# Substitutions in a nanobody directed at a GGDEF domain-containing protein

The starting design was a 119-residue nanobody (VHH) set against a largely helical surface of its target, a GGDEF domain-containing protein from Actinomycetota. All structures and binding effects described here came from computational prediction, not from experiment.

Target sequence: MNSSNFSHDGIHDTFTNLAAPNYFYEELNRLIARYERSRTQFRILNIAFIDIKSGHKSEILEMAALLRSVLRGEDLAARLGEYEFGLLINGSEYESLAQRIEENWFNSVGAKVRLSFKYGEPEDGKSALLLLNKMDE

Starting nanobody sequence: QVQLQESGGGLVQSGGSLRLSCAASRNISDLFSVGWYRQAPGNQRELVASIISAGIAKYVDSVKGRFTISRDIAENTVYLQMNSLNPEDTAVYYCKGLKLTPKEDYDYWGKGTQVTVSS

Modelled complex:
Amino acid sequence: MNSSNFSHDGIHDTFTNLAAPNYFYEELNRLIARYERSRTQFRILNIAFIDIKSGHKSEILEMAALLRSVLRGEDLAARLGEYEFGLLINGSEYESLAQRIEENWFNSVGAKVRLSFKYGEPEDGKSALLLLNKMDE
Amino acid sequence: QVQLQESGGGLVQSGGSLRLSCAASRNISDLFSVGWYRQAPGNQRELVASIISAGIAKYVDSVKGRFTISRDIAENTVYLQMNSLNPEDTAVYYCKGLKLTPKEDYDYWGKGTQVTVSS
Repeated sequence: MNSSNFSHDGIHDTFTNLAAPNYFYEELNRLIARYERSRTQFRILNIAFIDIKSGHKSEILEMAALLRSVLRGEDLAARLGEYEFGLLINGSEYESLAQRIEENWFNSVGAKVRLSFKYGEPEDGKSALLLLNKMDE
Repeated sequence: QVQLQESGGGLVQSGGSLRLSCAASRNISDLFSVGWYRQAPGNQRELVASIISAGIAKYVDSVKGRFTISRDIAENTVYLQMNSLNPEDTAVYYCKGLKLTPKEDYDYWGKGTQVTVSS
């Protein structure tokens, strides 16, 4: 199940049909609030293409297709920049998902673009901005 | 759960053409990718071409411009059109399907079809 009212309202990246940045940040804020109330776990995963200069439209679409296939309906994938993807993952396990993404990226898609992964988790009293900034460290 | 059946192999003269088919027992749109692999005697099985669910096709350099992979969702079939064949293309060609799910990945292989290119 991956349909929602925001999908029908055009809150998606038009090239990939992944969530747009505004939708990602709204969902992240919702997950933070839920964590503060009930300690319901979630994880943030950022995936970026590295060592590229321009182009790679096929690889952008290939990553979108890969994310769509491996994520559950309650998880969210977004395109946050030209070569940047954000995931919101329900639960506390993300490492096996990240490994599946990277293995299929190179072995099944046959892509040669290298990936960077960054990880985040909720913390008491931390806003979305603070959590995202901490991931860059 | 998915059975793949290759067909369309055979003997062809150098410079000729063949069209391979990979028929799936279930909805092919459930597969993340379908690829063609080949194995010549004494060699390892190697990727030839693949097409992913986004419709994007990829080819190894040795077949670019000569081979075309495509799919027909209504017929649950993936095709490999092979043109300008040469004896180095002689091999058993295998169809491979990959299904990705939130929990795990599933590989499906066909039994292969022989392609022989005579000089």

Residues are numbered sequentially along each chain, not by an antibody scheme. In CDR1, F32 rested on target A65, L66 and V109. In CDR2, I52, I56 and K58 gathered around target E62. CDR3 covered target S69 to R72 and made polar contacts with target R100 and N104. Every substitution below was made in the binder.

## 1. S53P+L100F+T101I

S53 grazed target A65, L100 lay against target S69, V70 and N104, and the backbone of T101 hydrogen-bonded to target R100. At first pass, the three substitutions seemed to hurt predicted binding badly, and the starting design was kept. No reliable pose emerged. Proline may have strained CDR2, or the larger side chains may have crowded CDR3.

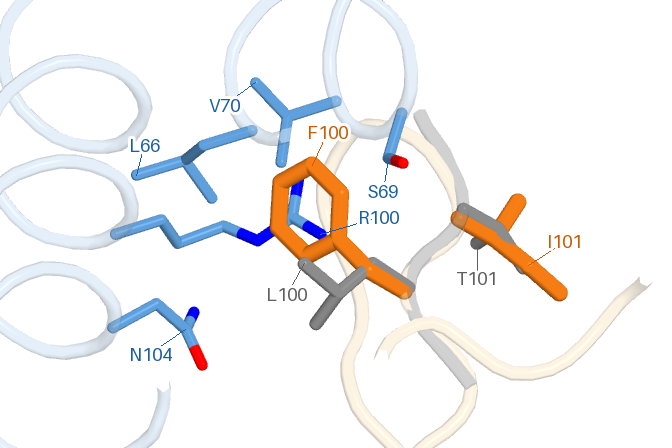
L100F and T101I overlaid on the earlier pose near target S69, V70, R100 and N104, with old side chains gray, new ones orange and target residues blue. These views use one predicted model apiece and draw its polar contacts as dashes; the text goes by what most predictions agree on, which may be fewer bonds.

## 2. I56Y+E104D+D105Y

I56 contacted target S58, L61 and E62. E104 only brushed target R100, whereas D105 formed a salt bridge with it and a hydrogen bond with target N104. What followed from these changes was a severe impairment of predicted binding. The variant could not be placed with confidence. Tyrosine cannot supply the charge of D105, which was one plausible cause.

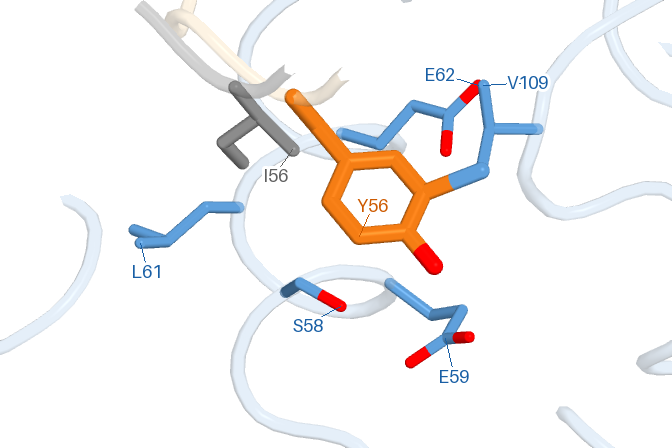
I56Y beside target S58, L61 and E62.

## 3. F32W+A54N+L100F

F32 sat on the hydrophobic patch of target A65, L66 and V109, A54 lightly touched target L61 and A65, and L100 covered target S69, V70 and N104. The starting design remained by far the better predicted binder. The variant's position was uncertain, perhaps because two enlarged side chains left too little room against the helices.

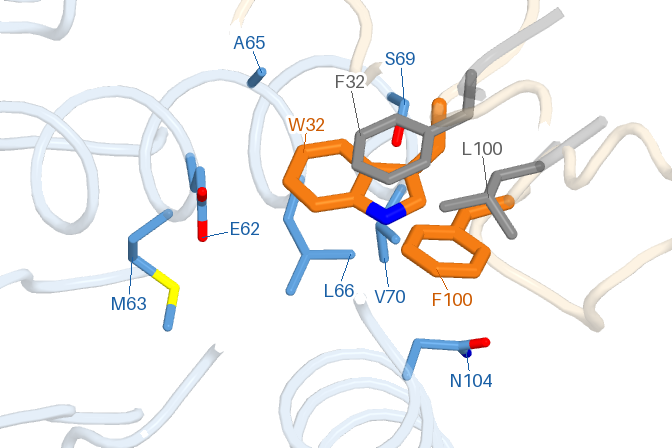
F32W and L100F near target A65, L66, S69 and V70.

## 4. S53I+I56Q+D105I

S53 had marginal contact with target A65, I56 leaned on target S58, L61 and E62, and D105 bonded to target R100 and N104. These substitutions appeared to leave predicted affinity much lower. No dependable complex was obtained. Exchanging nonpolar for polar at position 56, and charged for nonpolar at 105, may have mismatched both sites.

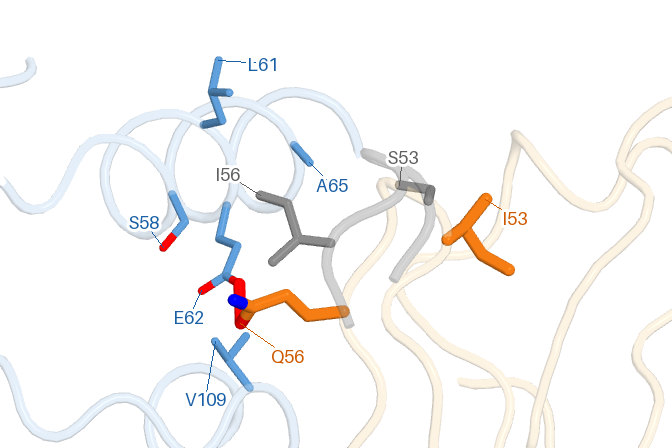
I56Q and S53I near target S58, L61, E62 and A65.

## 5. F32R+I56V+D105P

This step replaced F32 on target A65, L66 and V109, I56 on target S58, L61 and E62, and D105, the partner of target R100 and N104. The modelled grip loosened sharply, and no clear pose remained. Arginine would bring a charge onto a hydrophobic patch, while proline would remove a salt bridge and constrain CDR3. Either could have contributed.

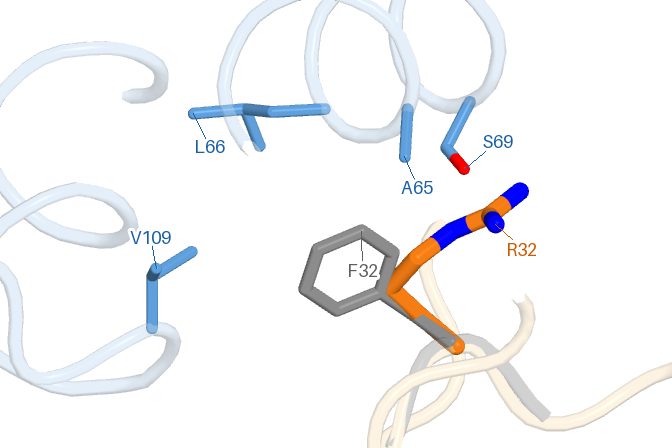
F32R overlaid on the earlier pose beside target A65, L66 and V109.

## 6. L98R+L100F+K103L

L98 skimmed target N104 and S108, K103 skimmed target R100, and L100 sat firmly on target S69, V70 and N104. The combination seemed very harmful to predicted binding, and its placement was unresolved. L100F had now appeared in three heavily weakened variants, suggesting a poor fit for the ring, although it was never tested alone.

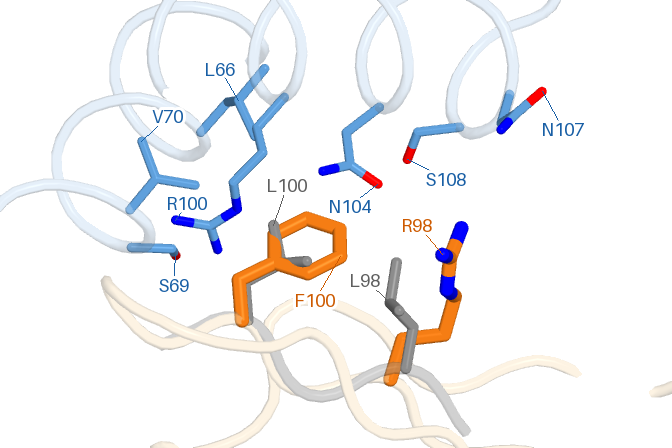
L100F and L98R near target S69, V70, N104 and S108.

## 7. K58W+L100N+E104D

K58 formed a salt bridge with target E62 and a hydrogen bond to the backbone of target V109. L100 contacted target S69, V70 and N104, and E104 grazed target R100. The computed consequence was a large loss of binding, with no trustworthy pose. Likely costs included the positive charge beside target E62 and the nonpolar cover over target V70.

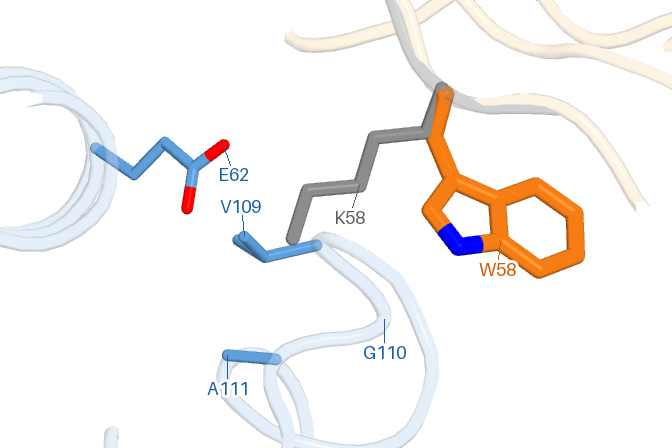
K58W overlaid on the earlier pose near target E62, V109 and G110.

## 8. I56W+T101F+E104Y

Aromatic residues replaced I56, which lay on target S58, L61 and E62, and T101 and E104, which met target R100 through a backbone bond and a glancing contact, respectively. The starting design was predicted to outperform this variant by a wide margin. No convincing pose was found, possibly because the loops could not accommodate three bulky rings.

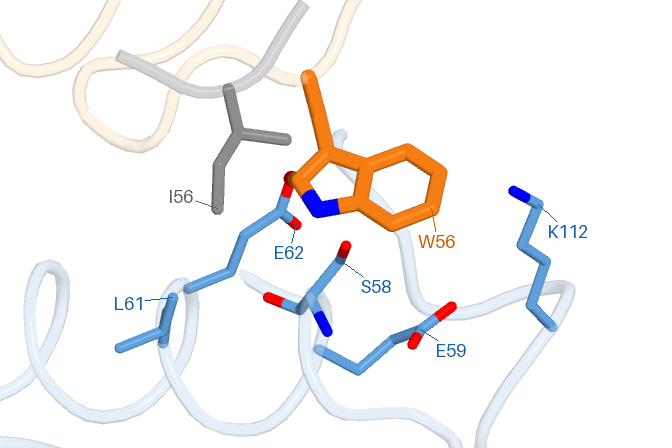
I56W among target S58, E59, L61 and E62.

## 9. A54T+K58R+K99L

A54 brushed target L61 and A65, K58 bonded to target E62 and the backbone of target V109, and K99 had no stable contact. The substitutions appeared to leave predicted affinity higher, and all three were carried forward into the new best design so far.

R58 kept both lysine interactions, added a salt bridge with target E59 and rested against target G110. Contacts at positions 54 and 99 were unchanged. Arginine's broad guanidinium group can engage several acceptors at once, making it the likeliest contributor, though its effect was not isolated.

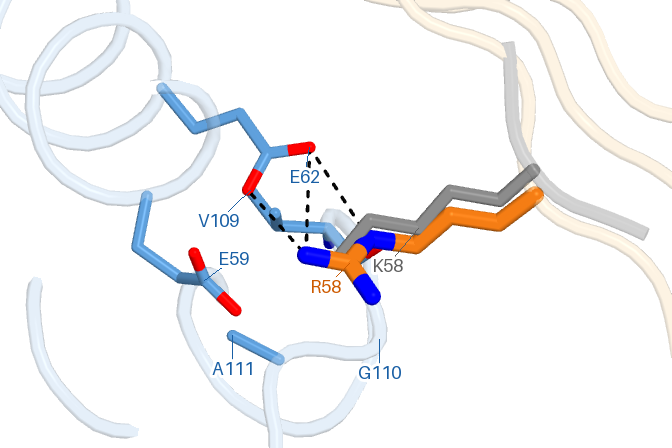
K58R with target E59, E62, V109 and G110.

## 10. R58L+E104Q+D105L

R58 bridged target E59 and E62, E104 lay at the edge of target R100, and D105 paired with that arginine. The variant's predicted hold was far looser than that of the best design so far. It had no well-defined pose, probably because the salt bridges at both ends of the interface were removed together.

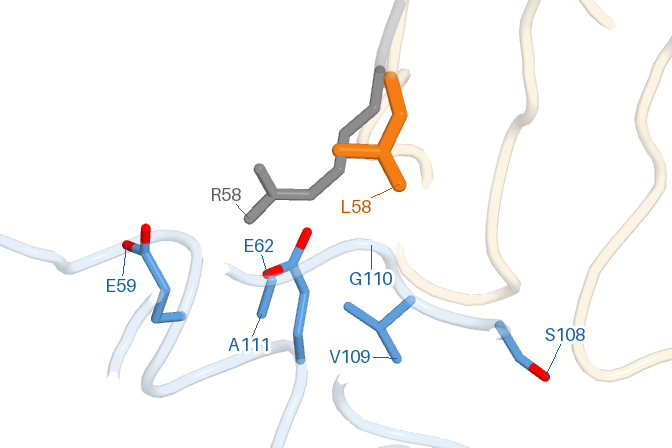
R58L overlaid on the earlier pose near target E59, E62, V109 and G110.

## 11. R58L+L100I+D105Y

R58 engaged target E59, E62, V109 and G110, L100 lay on target S69, V70 and N104, and D105 bonded to target R100 and N104. This set seemed to damage predicted binding severely, and no pose was reliable. The same two charges were lost as in step 10, so little could be concluded about the milder change to isoleucine.

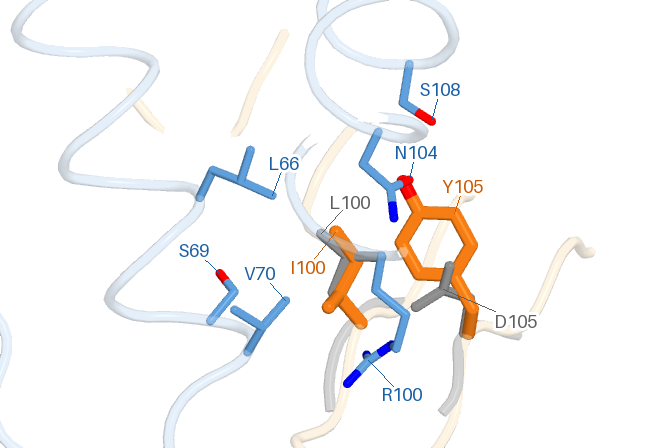
D105Y and L100I overlaid on the earlier pose near target S69, V70, R100 and N104.

## 12. R58Y+L98Q+E104D

R58 paired with target E59 and E62, while L98 lightly touched target N104 and S108, and E104 target R100. The result was a steep decline in computed binding, with the pose left in doubt. Since D105 was retained and the other two positions were peripheral, losing arginine was the most plausible cause.

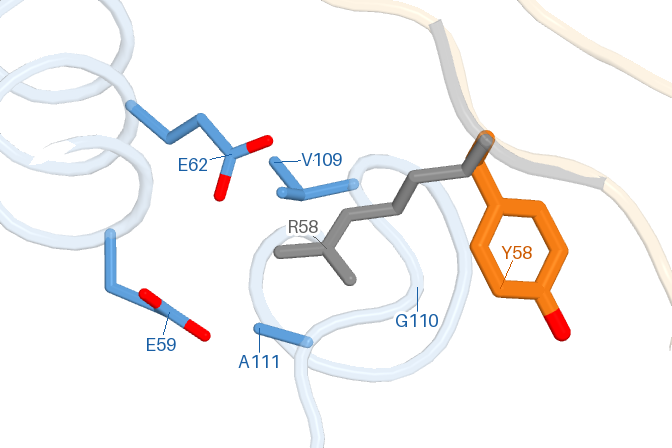
R58Y overlaid on the earlier pose near target E59, E62 and V109.

## 13. I52T+S53V+I56M

I52 rested on target E62, S53 grazed target A65, and I56 by now contacted target S58 and E62. The variant was predicted to outperform the best design so far and replaced it, carrying all three substitutions forward.

T52 kept its packing against target E62 and added a hydrogen bond to it. T54, introduced earlier, now made both kinds of contact as well. M56 lay against target E62, and V53 still only grazed target A65. R58 gave up both salt bridges, and its backbone partner was now target N107 rather than V109. Two hydroxyls may have suited the glutamate's carboxylate better than the earlier arrangement, but no single substitution could be credited.

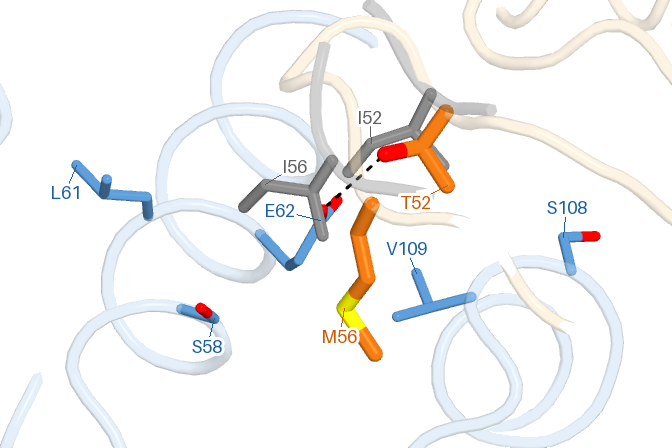
I56M and I52T near target S58, L61 and E62.

## 14. M56V+L98V+E104I

M56 lay against target E62, L98 skimmed target N104 and S108, and E104 skimmed target R100. These substitutions appeared to leave predicted affinity far lower, and the step 13 design was kept. V56 still contacted target E62, I104 still brushed target R100, and V98 lost only the light touch on target S108. These small differences did not explain the drop.

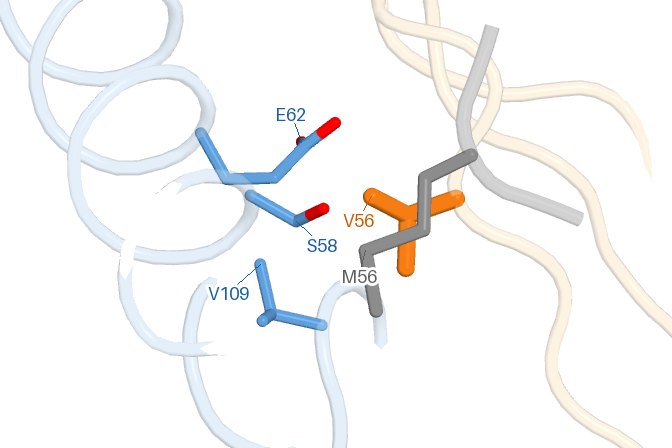
M56V beside target S58, E62 and V109.

## 15. T54L+R58T+P102V

T54 hydrogen-bonded to target E62, and R58 contacted target N107 and G110. P102 nestled against target L71 and R72, with a backbone bond to target R100. The modelled grip weakened greatly, and the variant had no assured position. It lacked a hydroxyl, arginine's reach and proline's rigidity, any of which may have mattered.

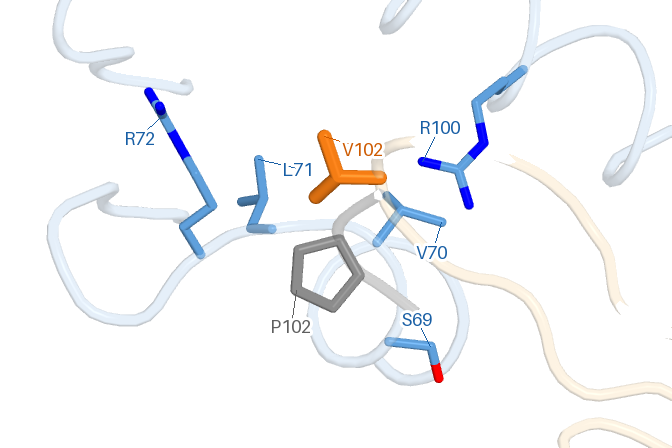
P102V overlaid on the earlier pose near target L71, R72 and R100.

## 16. R58F+T101V+P102A

R58 bonded to the backbone of target N107 and touched target G110. T101 and P102 both made backbone bonds to target R100, and P102 also lay on target L71 and R72. The changes seemed to hurt predicted binding greatly, leaving no credible pose. Phenylalanine cannot replace arginine's hydrogen bond, and the other substitutions may have altered the loop shape presented to target R100.

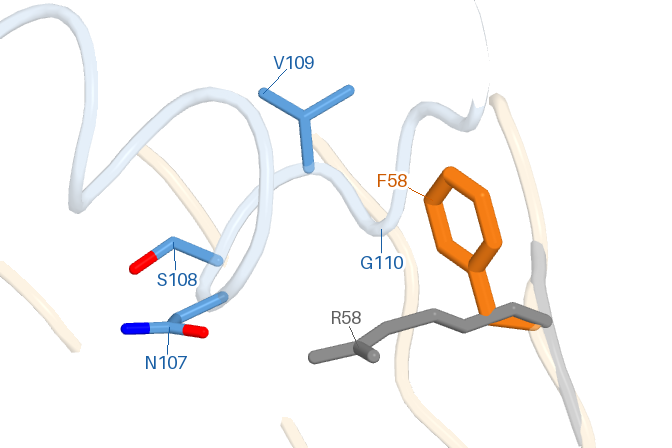
R58F overlaid on the earlier pose near target N107, S108, V109 and G110.

## The final design and what the predictions favor

The best design overall came from step 13 and carried I52T+S53V+A54T+I56M+K58R+K99L. It was predicted to bind far better than the starting design, with a confidently modelled interface.

Final nanobody sequence: QVQLQESGGGLVQSGGSLRLSCAASRNISDLFSVGWYRQAPGNQRELVASITVTGMARYVDSVKGRFTISRDIAENTVYLQMNSLNPEDTAVYYCKGLLLTPKEDYDYWGKGTQVTVSS

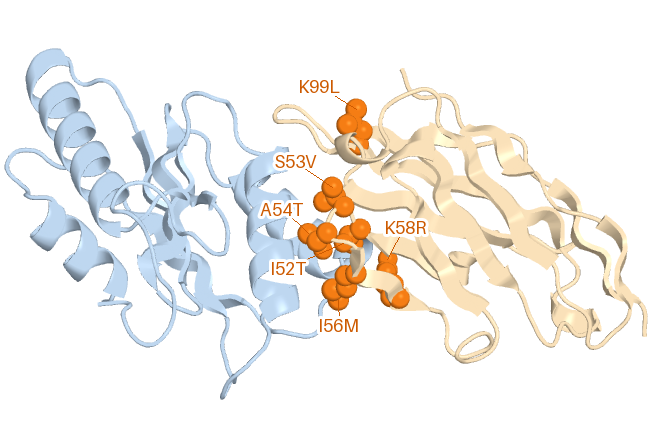
The whole final complex, with the target pale blue, the binder pale orange and side chains that differ from the start as orange spheres.

The predictions favored small hydrogen-bond donors around target E62, supplied by binder T52 and T54, with flexible M56 alongside. At binder position 58 they favored a long, positively charged donor. Arginine appeared in both improved designs, even as its partners changed, and every variant with an uncharged residue there was predicted to be far worse.

Elsewhere, the predictions favored the original contacts: binder F32 on target A65, L66 and V109, and binder L100 on target S69, V70 and N104. They also favored T101 and rigid P102 presenting the binder's backbone to target R100, with acidic D105 engaging target R100 and N104.

The changes to avoid appeared to be larger aromatic residues at the packed positions, a charge on the hydrophobic patch, and loss of the charge at binder position 58 or 105. Even lightly contacting L98 and E104 were never changed in an improved design. Because every step combined three substitutions, these preferences remain inferences from groups of changes.